The target is an IS200/IS605 family transposase from a Gemmatimonadota bacterium.

Target sequence: MAAHSFVWIRVHCIWTTYRRQPWLDTDWRHQLYRCLSGIARRKGALLLCAGGVQDHIHLYLSLPPDRSIASLVNALKANSCRWIHATFPRRRLSAWQTGYAAFSVSKRSEQRLMSYILNQEAHHRREELQREMERFLDRHGLRPGASPGVLAASPRA

Starting binder: DDDDENKKVVKLLAEILEFLKKVYGPEVLNFKVEDGLVMVDIKPSKMNEIMDILFELFEEKLQ

Here is the predicted structure of the unmutated complex.
């Protein structure tokens, strides 16, 4: 890496359990996320956000400039699988599916968010953020304060 | 440095998730932040929808 380079790589990764078997249970899912975070850190990456359901997982990762996403995902899958089997002997058949999806996340979006934070949150800035979120949710037919678990249809004309 | 920048990203993700939690309710969406990691718990029927919205909102943020 050159001394005068600025490298910013954020990736949203998704992969599933082997044959979509629903073994990723709520009871220990957070322990898995901690394990994945440790593996990422040892590989020079950072796990910023993790979530999942019984048969697939979502990761938001910061990558170093000298590591491919393929190499990182392989390490995450292999080492977490080993950790699962060592930590939960009854889960020796738990395995990940071959393959993954990965989508880049733009630096422009993060810079706008960082600029908002750095400018200190005046009451006006908080109201701007809320208005942007409301406009975004309206575009997707979602509204704050609607019936819980029920999407409000509010299309823009 | 990098740690400060990452902490600000995590703080913003938490703010967005708090807002989405109000929209969907805590039985559908919850989260916690631990040692710089955001852990999200989403009802299975809403997982793809909410993750898509989270990252679209993160990318289409303040104009």
């Amino acid at each position: 890496m050159a001394a005068h380079s600025f490298v910013w790589i954020r990736v949203h990764c998704i992969w599933t359990t082997y044959r979509r078997q629903p073994w990723l249970d709520t009871d220990w899912r957070h322990q898995l996320y901690r394990c994945l975070s440790g593996i990422a850190r040892r590989k020079g990456a950072l796990l910023l956000c993790a979530g999942g359901v019984q048969d697939h997982i979502h990761l938001y990762l910061s990558l170093p400039p000298d590591r491919s996403i393929a190499s990182l995902v392989n390490a995450l899958k292999a080492n977490s699988c080993r950790w699962i089997h060592a930590t939960f002997p009854r889960r020796r058949l738990s395995a990940w599916q071959t393959g993954y999806a990965a989508f880049s996340v733009s630096k422009r979006s993060e810079q706008r968010l960082m600029s908002y934070i750095l400018n200190q949150e005046a009451h006006h800035r908080r109201e701007e953020l809320q208005r942007e979120m409301e406009r975004f949710l309206d575009r997707h037919g979602l509204r704050p304060g609607a019936s819980p678990g029920v999407l409000a249809a509010s299309p823009r004309a | 440095d990098d740690d400060d920048e990452n902490k600000k990203v995590v703080k913003l993700l938490a703010e967005i998730l708090e807002f989405l939690k109000k929209v969907y309710g805590p039985e559908v969406l919850n989260f916690k932040v631990e040692d710089g990691l955001v852990m999200v718990d989403i009802k299975p029927s809403k997982m793809n929808e909410i993750m898509d919205i989270l990252f679209e909102l993160f990318e289409e943020k303040l104009q």

Every complex described here is a computer model, and every binding outcome is a prediction from such models, not a measurement.

## Step 1: M47S/M51L

With M47S/M51L, predicted affinity decreases. In the binder's second helix, Met47 lies across the target's Gly51, Gly52, Val53 and His58, and Met51 also touches His58. The variant cannot be placed reliably on the target. Shorter side chains may leave this surface uncovered, but neither substitution can be blamed alone.

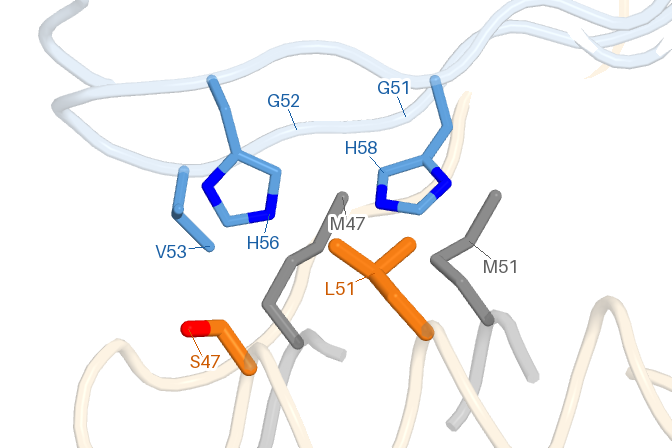
M47S/M51L beside target Gly51, Gly52, Val53 and His58, with old side chains gray, new ones orange and target residues blue. Only one of the repeated predictions is pictured each time, with dashes for its possible hydrogen bonds; some don't hold up in repeat predictions, and the text doesn't count them.

## Step 2: L37I

L37I decreases predicted affinity. Leu37, on the binder's second strand, nestles against target Tyr33, Leu47 and Cys49. Isoleucine keeps Leu47 and meets Ser37 but loses Tyr33 and Cys49. The isomers are similarly hydrophobic, so shape probably matters here.

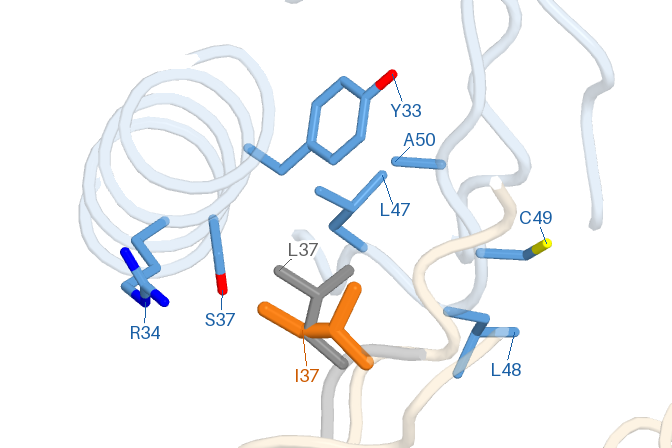
L37I among target Tyr33, Ser37, Leu47 and Cys49.

## Step 3: L37F

Predicted affinity also decreases with L37F. The ring reaches target Tyr33, Ser37, Leu47 and Leu48 but, like isoleucine, misses Cys49. Extra bulk seems no substitute for leucine's fit, and the starting binder remains the working design.

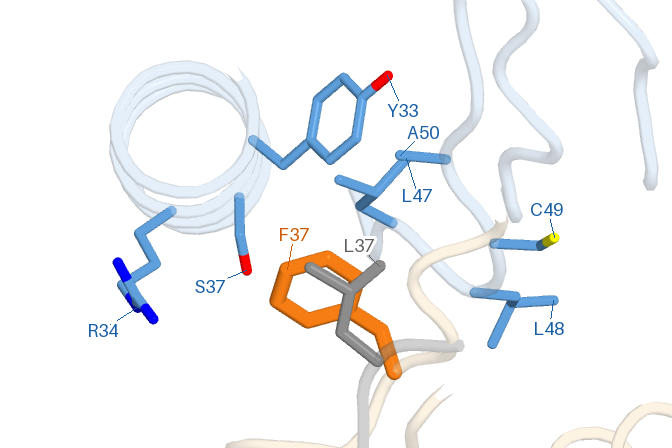
L37F with target Tyr33, Ser37, Leu47, Leu48 and Cys49.

## Step 4: E15K/F19L

E15K/F19L, in the binder's first helix, leaves predicted affinity about the same. Glu15's salt bridge with target Arg126 gives way to one between Lys15 and target Glu121. Leu19 keeps Phe19's contact with target Met133 but not Leu137. The binder repositions without net benefit, and the pair is dropped.

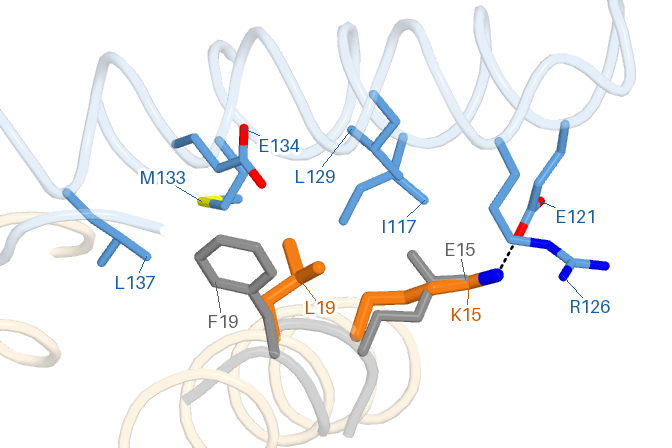
E15K/F19L near target Glu121, Arg126, Met133 and Leu137.

## Step 5: M47E

For M47E, predicted affinity decreases. Glutamate hydrogen-bonds to target His56 and His58 and still touches Val53, but no longer covers Gly51 and Gly52. The new bonds probably fail to repay the lost nonpolar packing and the cost of taking a charge out of water.

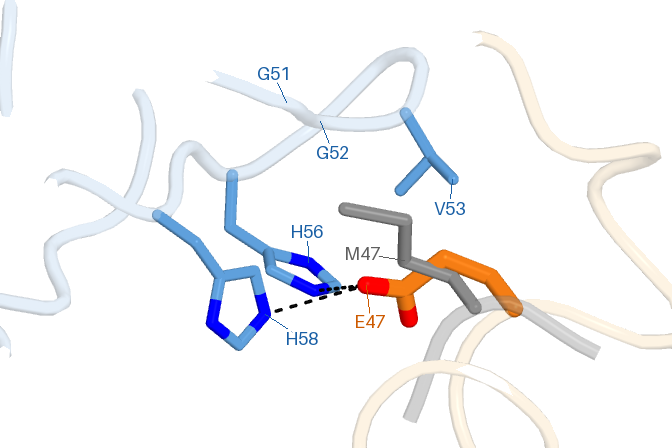
M47E beside target Gly51, Gly52, Val53, His56 and His58.

## Step 6: N48D

N48D increases predicted affinity. Asn48, in the binder's second helix, hydrogen-bonds to target His56, whereas Asp48 engages both His56 and His58. A carboxylate can accept hydrogen bonds through either oxygen, and here it does so with Met47 still present, which may explain the contrast with M47E. N48D enters the working design.

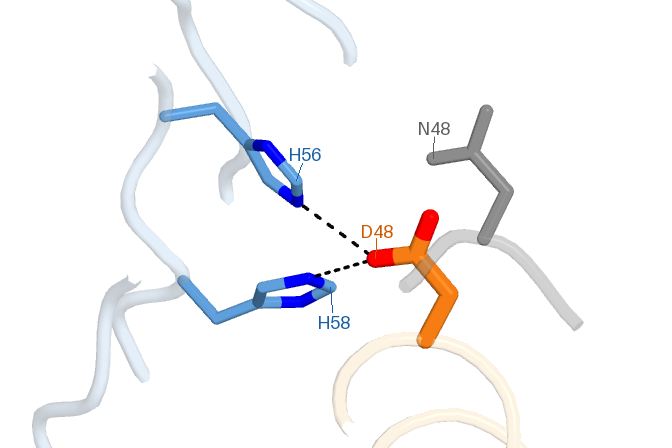
N48D with target His56 and His58.

## Step 7: F58V

With F58V, predicted affinity increases greatly. Phe58, in the binder's second helix, rests against target Val105 and Glu110, while the smaller valine meets Tyr60. The binder resettles, bringing its Val9 and Leu13 onto target Leu48 and switching Asn6's hydrogen bond from target Arg10 to Ser62. Removing the ring may let the first helix sit better against the target's strands. F58V is carried forward.

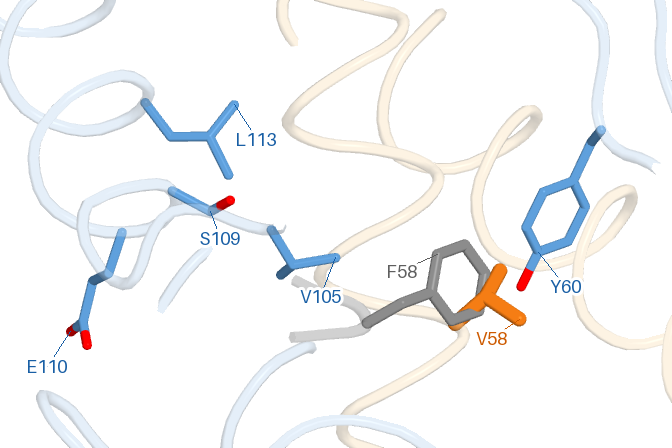
F58V near target Tyr60, Val105 and Glu110.

## Step 8: K61A

Predicted affinity hardly changes with K61A. Lys61, late in the binder's second helix, touches target His140 and hydrogen-bonds to its backbone; alanine only grazes His140 and Leu142. The lysine's bond appears dispensable, or is offset by a new salt bridge from binder Glu56 to target Arg112. Lys61 stays.

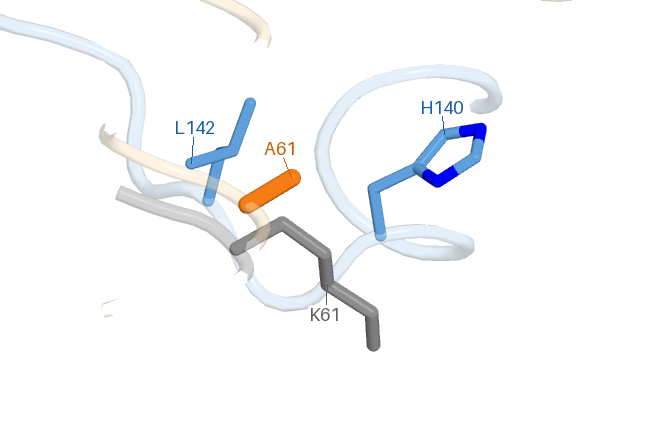
K61A beside target His140 and Leu142.

## Step 9: Q63L

Q63L makes no appreciable difference to predicted affinity. Neither glutamine nor leucine at the binder's C-terminus holds a lasting contact with the target, so the added hydrophobicity presumably has nothing to work on. The substitution is not kept.

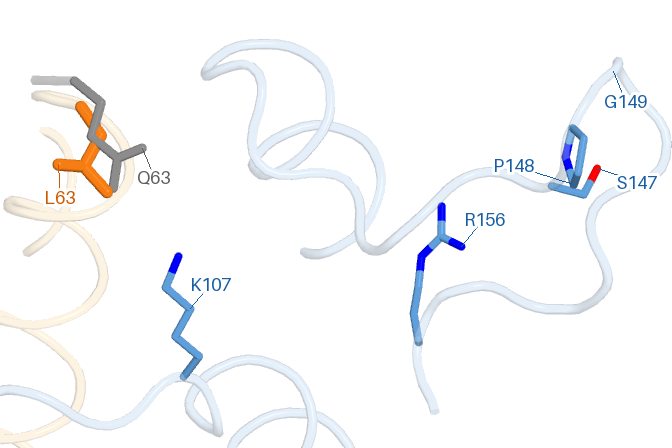
Q63L with target Lys107, Ser147, Pro148, Gly149 and Arg156.

## Step 10: E34D/M39R

After E34D/M39R, predicted affinity decreases sharply. On the binder's strands, Glu34 forms a salt bridge with target Arg34, and Met39 lies against target His30, Tyr33 and Arg34. The variant has no dependable modeled placement. Aspartate may fall short of Arg34, and arginine may be repelled by it, but these effects cannot be separated.

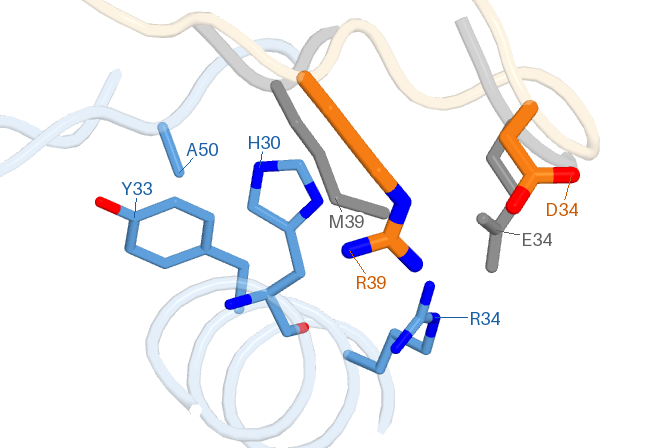
E34D/M39R laid onto the earlier design's pose, near target His30, Tyr33 and Arg34.

## Step 11: M51Y/F55V

M51Y/F55V holds predicted affinity roughly level. In the binder's second helix, Tyr51 extends beyond methionine's contact with target His58 to His12, Cys49 and Tyr60, hydrogen-bonding to the backbone of the last two. Val55 keeps Phe55's contacts with His12 and Tyr60 but loses Cys49. One ring may compensate for the other, and the working design is unchanged.

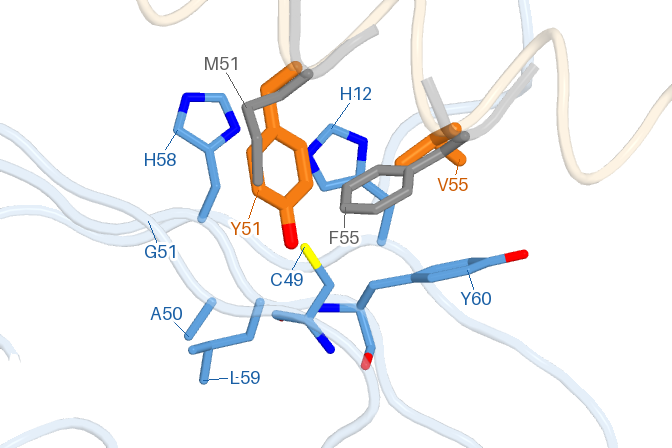
M51Y/F55V against target His12, Cys49, His58 and Tyr60.

## Step 12: Y24F

Predicted affinity is essentially unchanged by Y24F. Tyr24, in the binder's first helix, touches target Leu113 and Tyr116; phenylalanine touches Tyr116, Ile117 and Gln120. The hydroxyl seems to add little, and the substitution is set aside.

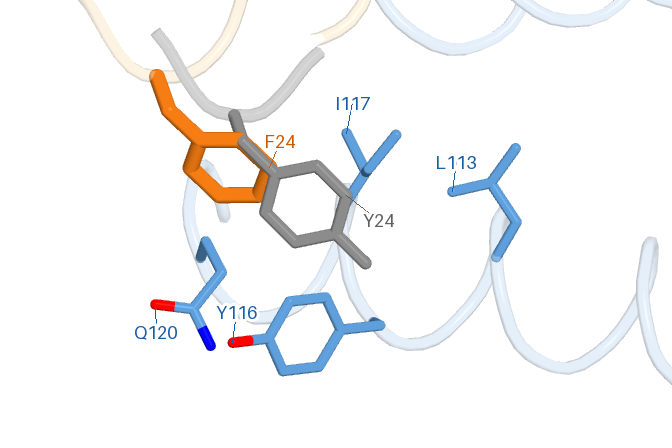
Y24F near target Leu113, Tyr116, Ile117 and Gln120.

## Step 13: L62H

With L62H, predicted affinity stays about level. Leu62, at the end of the binder's second helix, leans on target Arg10, which histidine merely brushes. This peripheral contact probably contributes little. Leu62 remains.

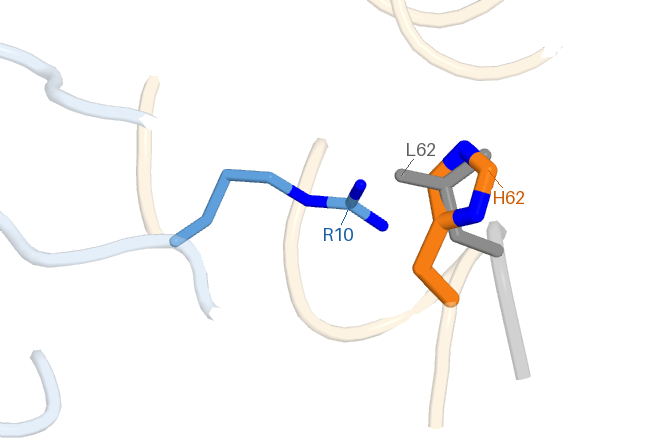
L62H beside target Arg10.

## Step 14: V38Y/E59K

A large decrease in predicted affinity follows V38Y/E59K. On the binder's second strand, Tyr38 preserves Val38's backbone hydrogen bonds to target Leu48 and Ala50. In the second helix, Lys59 touches Val105 but forfeits Glu59's salt bridge with target Arg10 and hydrogen bond to Tyr60. The binder also moves, taking its Leu13 off Tyr60. Charge reversal is a plausible cause, though tyrosine's bulk could contribute.

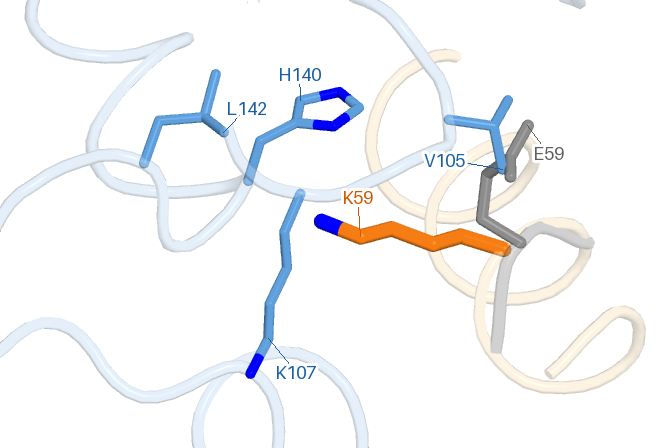
E59K near target Val105 and Lys107, with the old binder laid onto the new pose.

## Step 15: L37H/E56D

L37H/E56D strongly decreases predicted affinity. His37 hydrogen-bonds to target Ser37 and touches Leu48, abandoning leucine's contacts with Tyr33, Leu47 and Cys49. In the binder's second helix, Glu56 lies along the target from Val105 to Ser109, hydrogen-bonding to Ser109 and the backbone, whereas the shorter Asp56 makes no lasting contact. Either loss could matter, and neither substitution is kept.

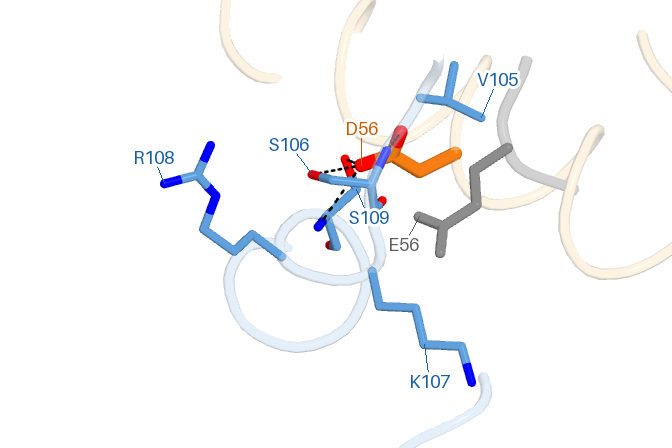
E56D beside target Val105, Ser106, Lys107, Arg108 and Ser109.

## Step 16: F19R/K32E

Predicted affinity increases with F19R/K32E. On the binder's first strand, Lys32 touches target His30 but sits near the like-charged Arg34; Glu32 removes that pairing and hydrogen-bonds to His30. Arg19 gives up Phe19's contacts with target Glu132, Met133 and Phe136 and finds no steady partner as the binder changes position. Relieved repulsion is an attractive explanation, although neither substitution is tested alone. Both join the working design.

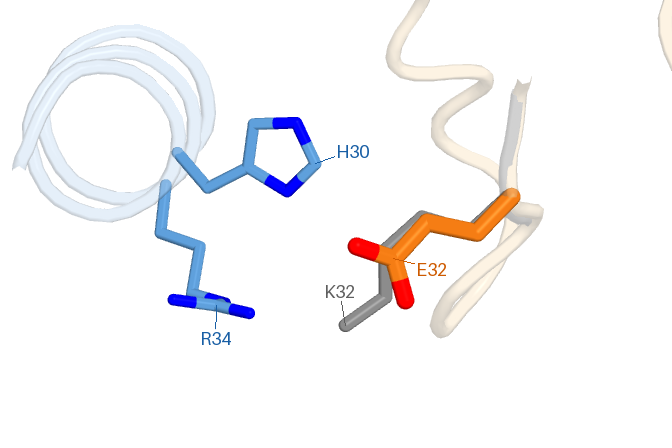
K32E near target His30 and Arg34, with the old binder laid onto the new pose.

## Step 17: L13W

Under L13W, predicted affinity decreases steeply. Leu13, in the binder's first helix, fits against target Leu48, Cys49 and Tyr60, while tryptophan retains only Tyr60. The binder is displaced, with its Val9 leaving target Arg10 and Leu48 and its Asn6 losing Ser62. The indole is probably too large for this space, and Leu13 stays.

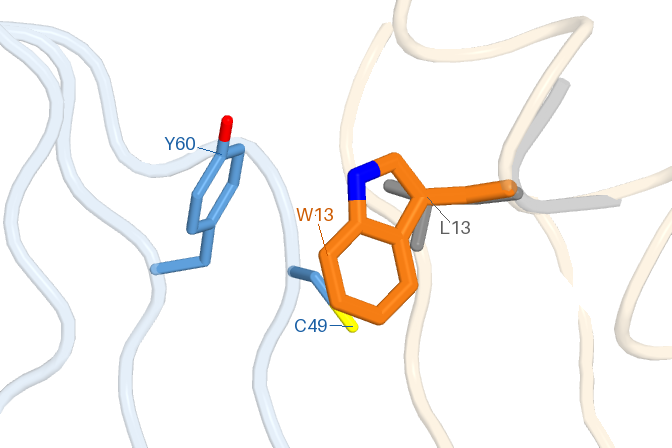
L13W near target Cys49 and Tyr60, with the old binder laid onto the new pose.

## Step 18: D2Q

D2Q has little effect on predicted affinity. Near the binder's N-terminus, glutamine keeps aspartate's contact with target Trp8 but loses the hydrogen bond, which evidently contributes little. Asp2 is retained.

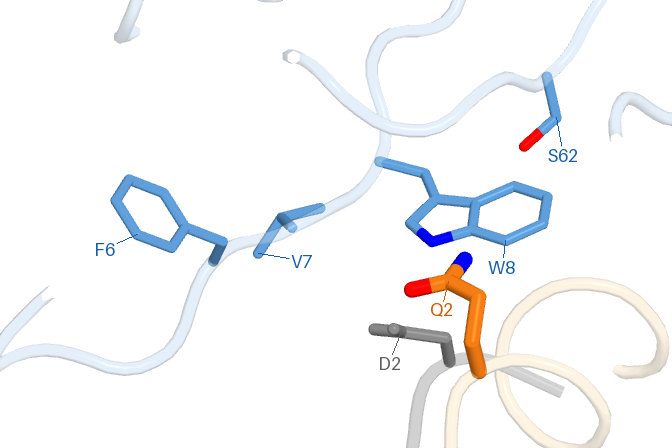
D2Q beside target Phe6, Val7, Trp8 and Ser62.

## The resulting design

The best design carries F19R/K32E/N48D/F58V. Its modeled interface is confident, and its predicted affinity is far higher than that of the starting binder.

Final binder: DDDDENKKVVKLLAEILERLKKVYGPEVLNFEVEDGLVMVDIKPSKMDEIMDILFELVEEKLQ

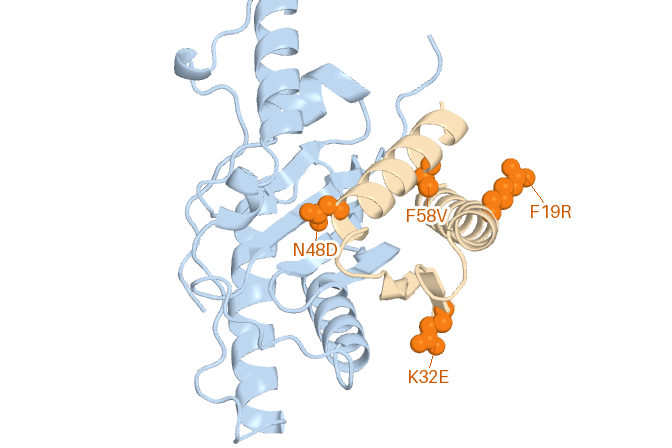
The whole final complex, with the target pale blue, the binder pale orange and side chains that differ from the start as orange spheres.

## What this target wants

The predictions favor a binder whose Val38 and Val40 pair through their backbones with the target's Leu48 to Ala50 strand, surrounded by well-fitted nonpolar side chains. Binder position 37 prefers leucine against target Tyr33, Leu47 and Cys49, and position 13 prefers leucine over tryptophan against Leu48, Cys49 and Tyr60. Methionine suits position 47, over target Gly51 to Val53, and probably position 39, against Tyr33. Position 58 does much better with valine than phenylalanine, while 51 and 55 tolerate moving a ring between them.

Around this core, the models favor acidic binder residues: Asp48 for target His56 and His58 and, on evidence from paired substitutions, Glu32 for His30, Glu34 for Arg34 and Glu59 for Arg10. Glu56 is also worth preserving. The substitutions tried at binder positions 2, 24 and 61 to 63 matter little.

The predictions argue against crowding the core, trading its nonpolar contacts for hydrogen bonds and, more tentatively, placing positive charges beside target Arg10 or Arg34.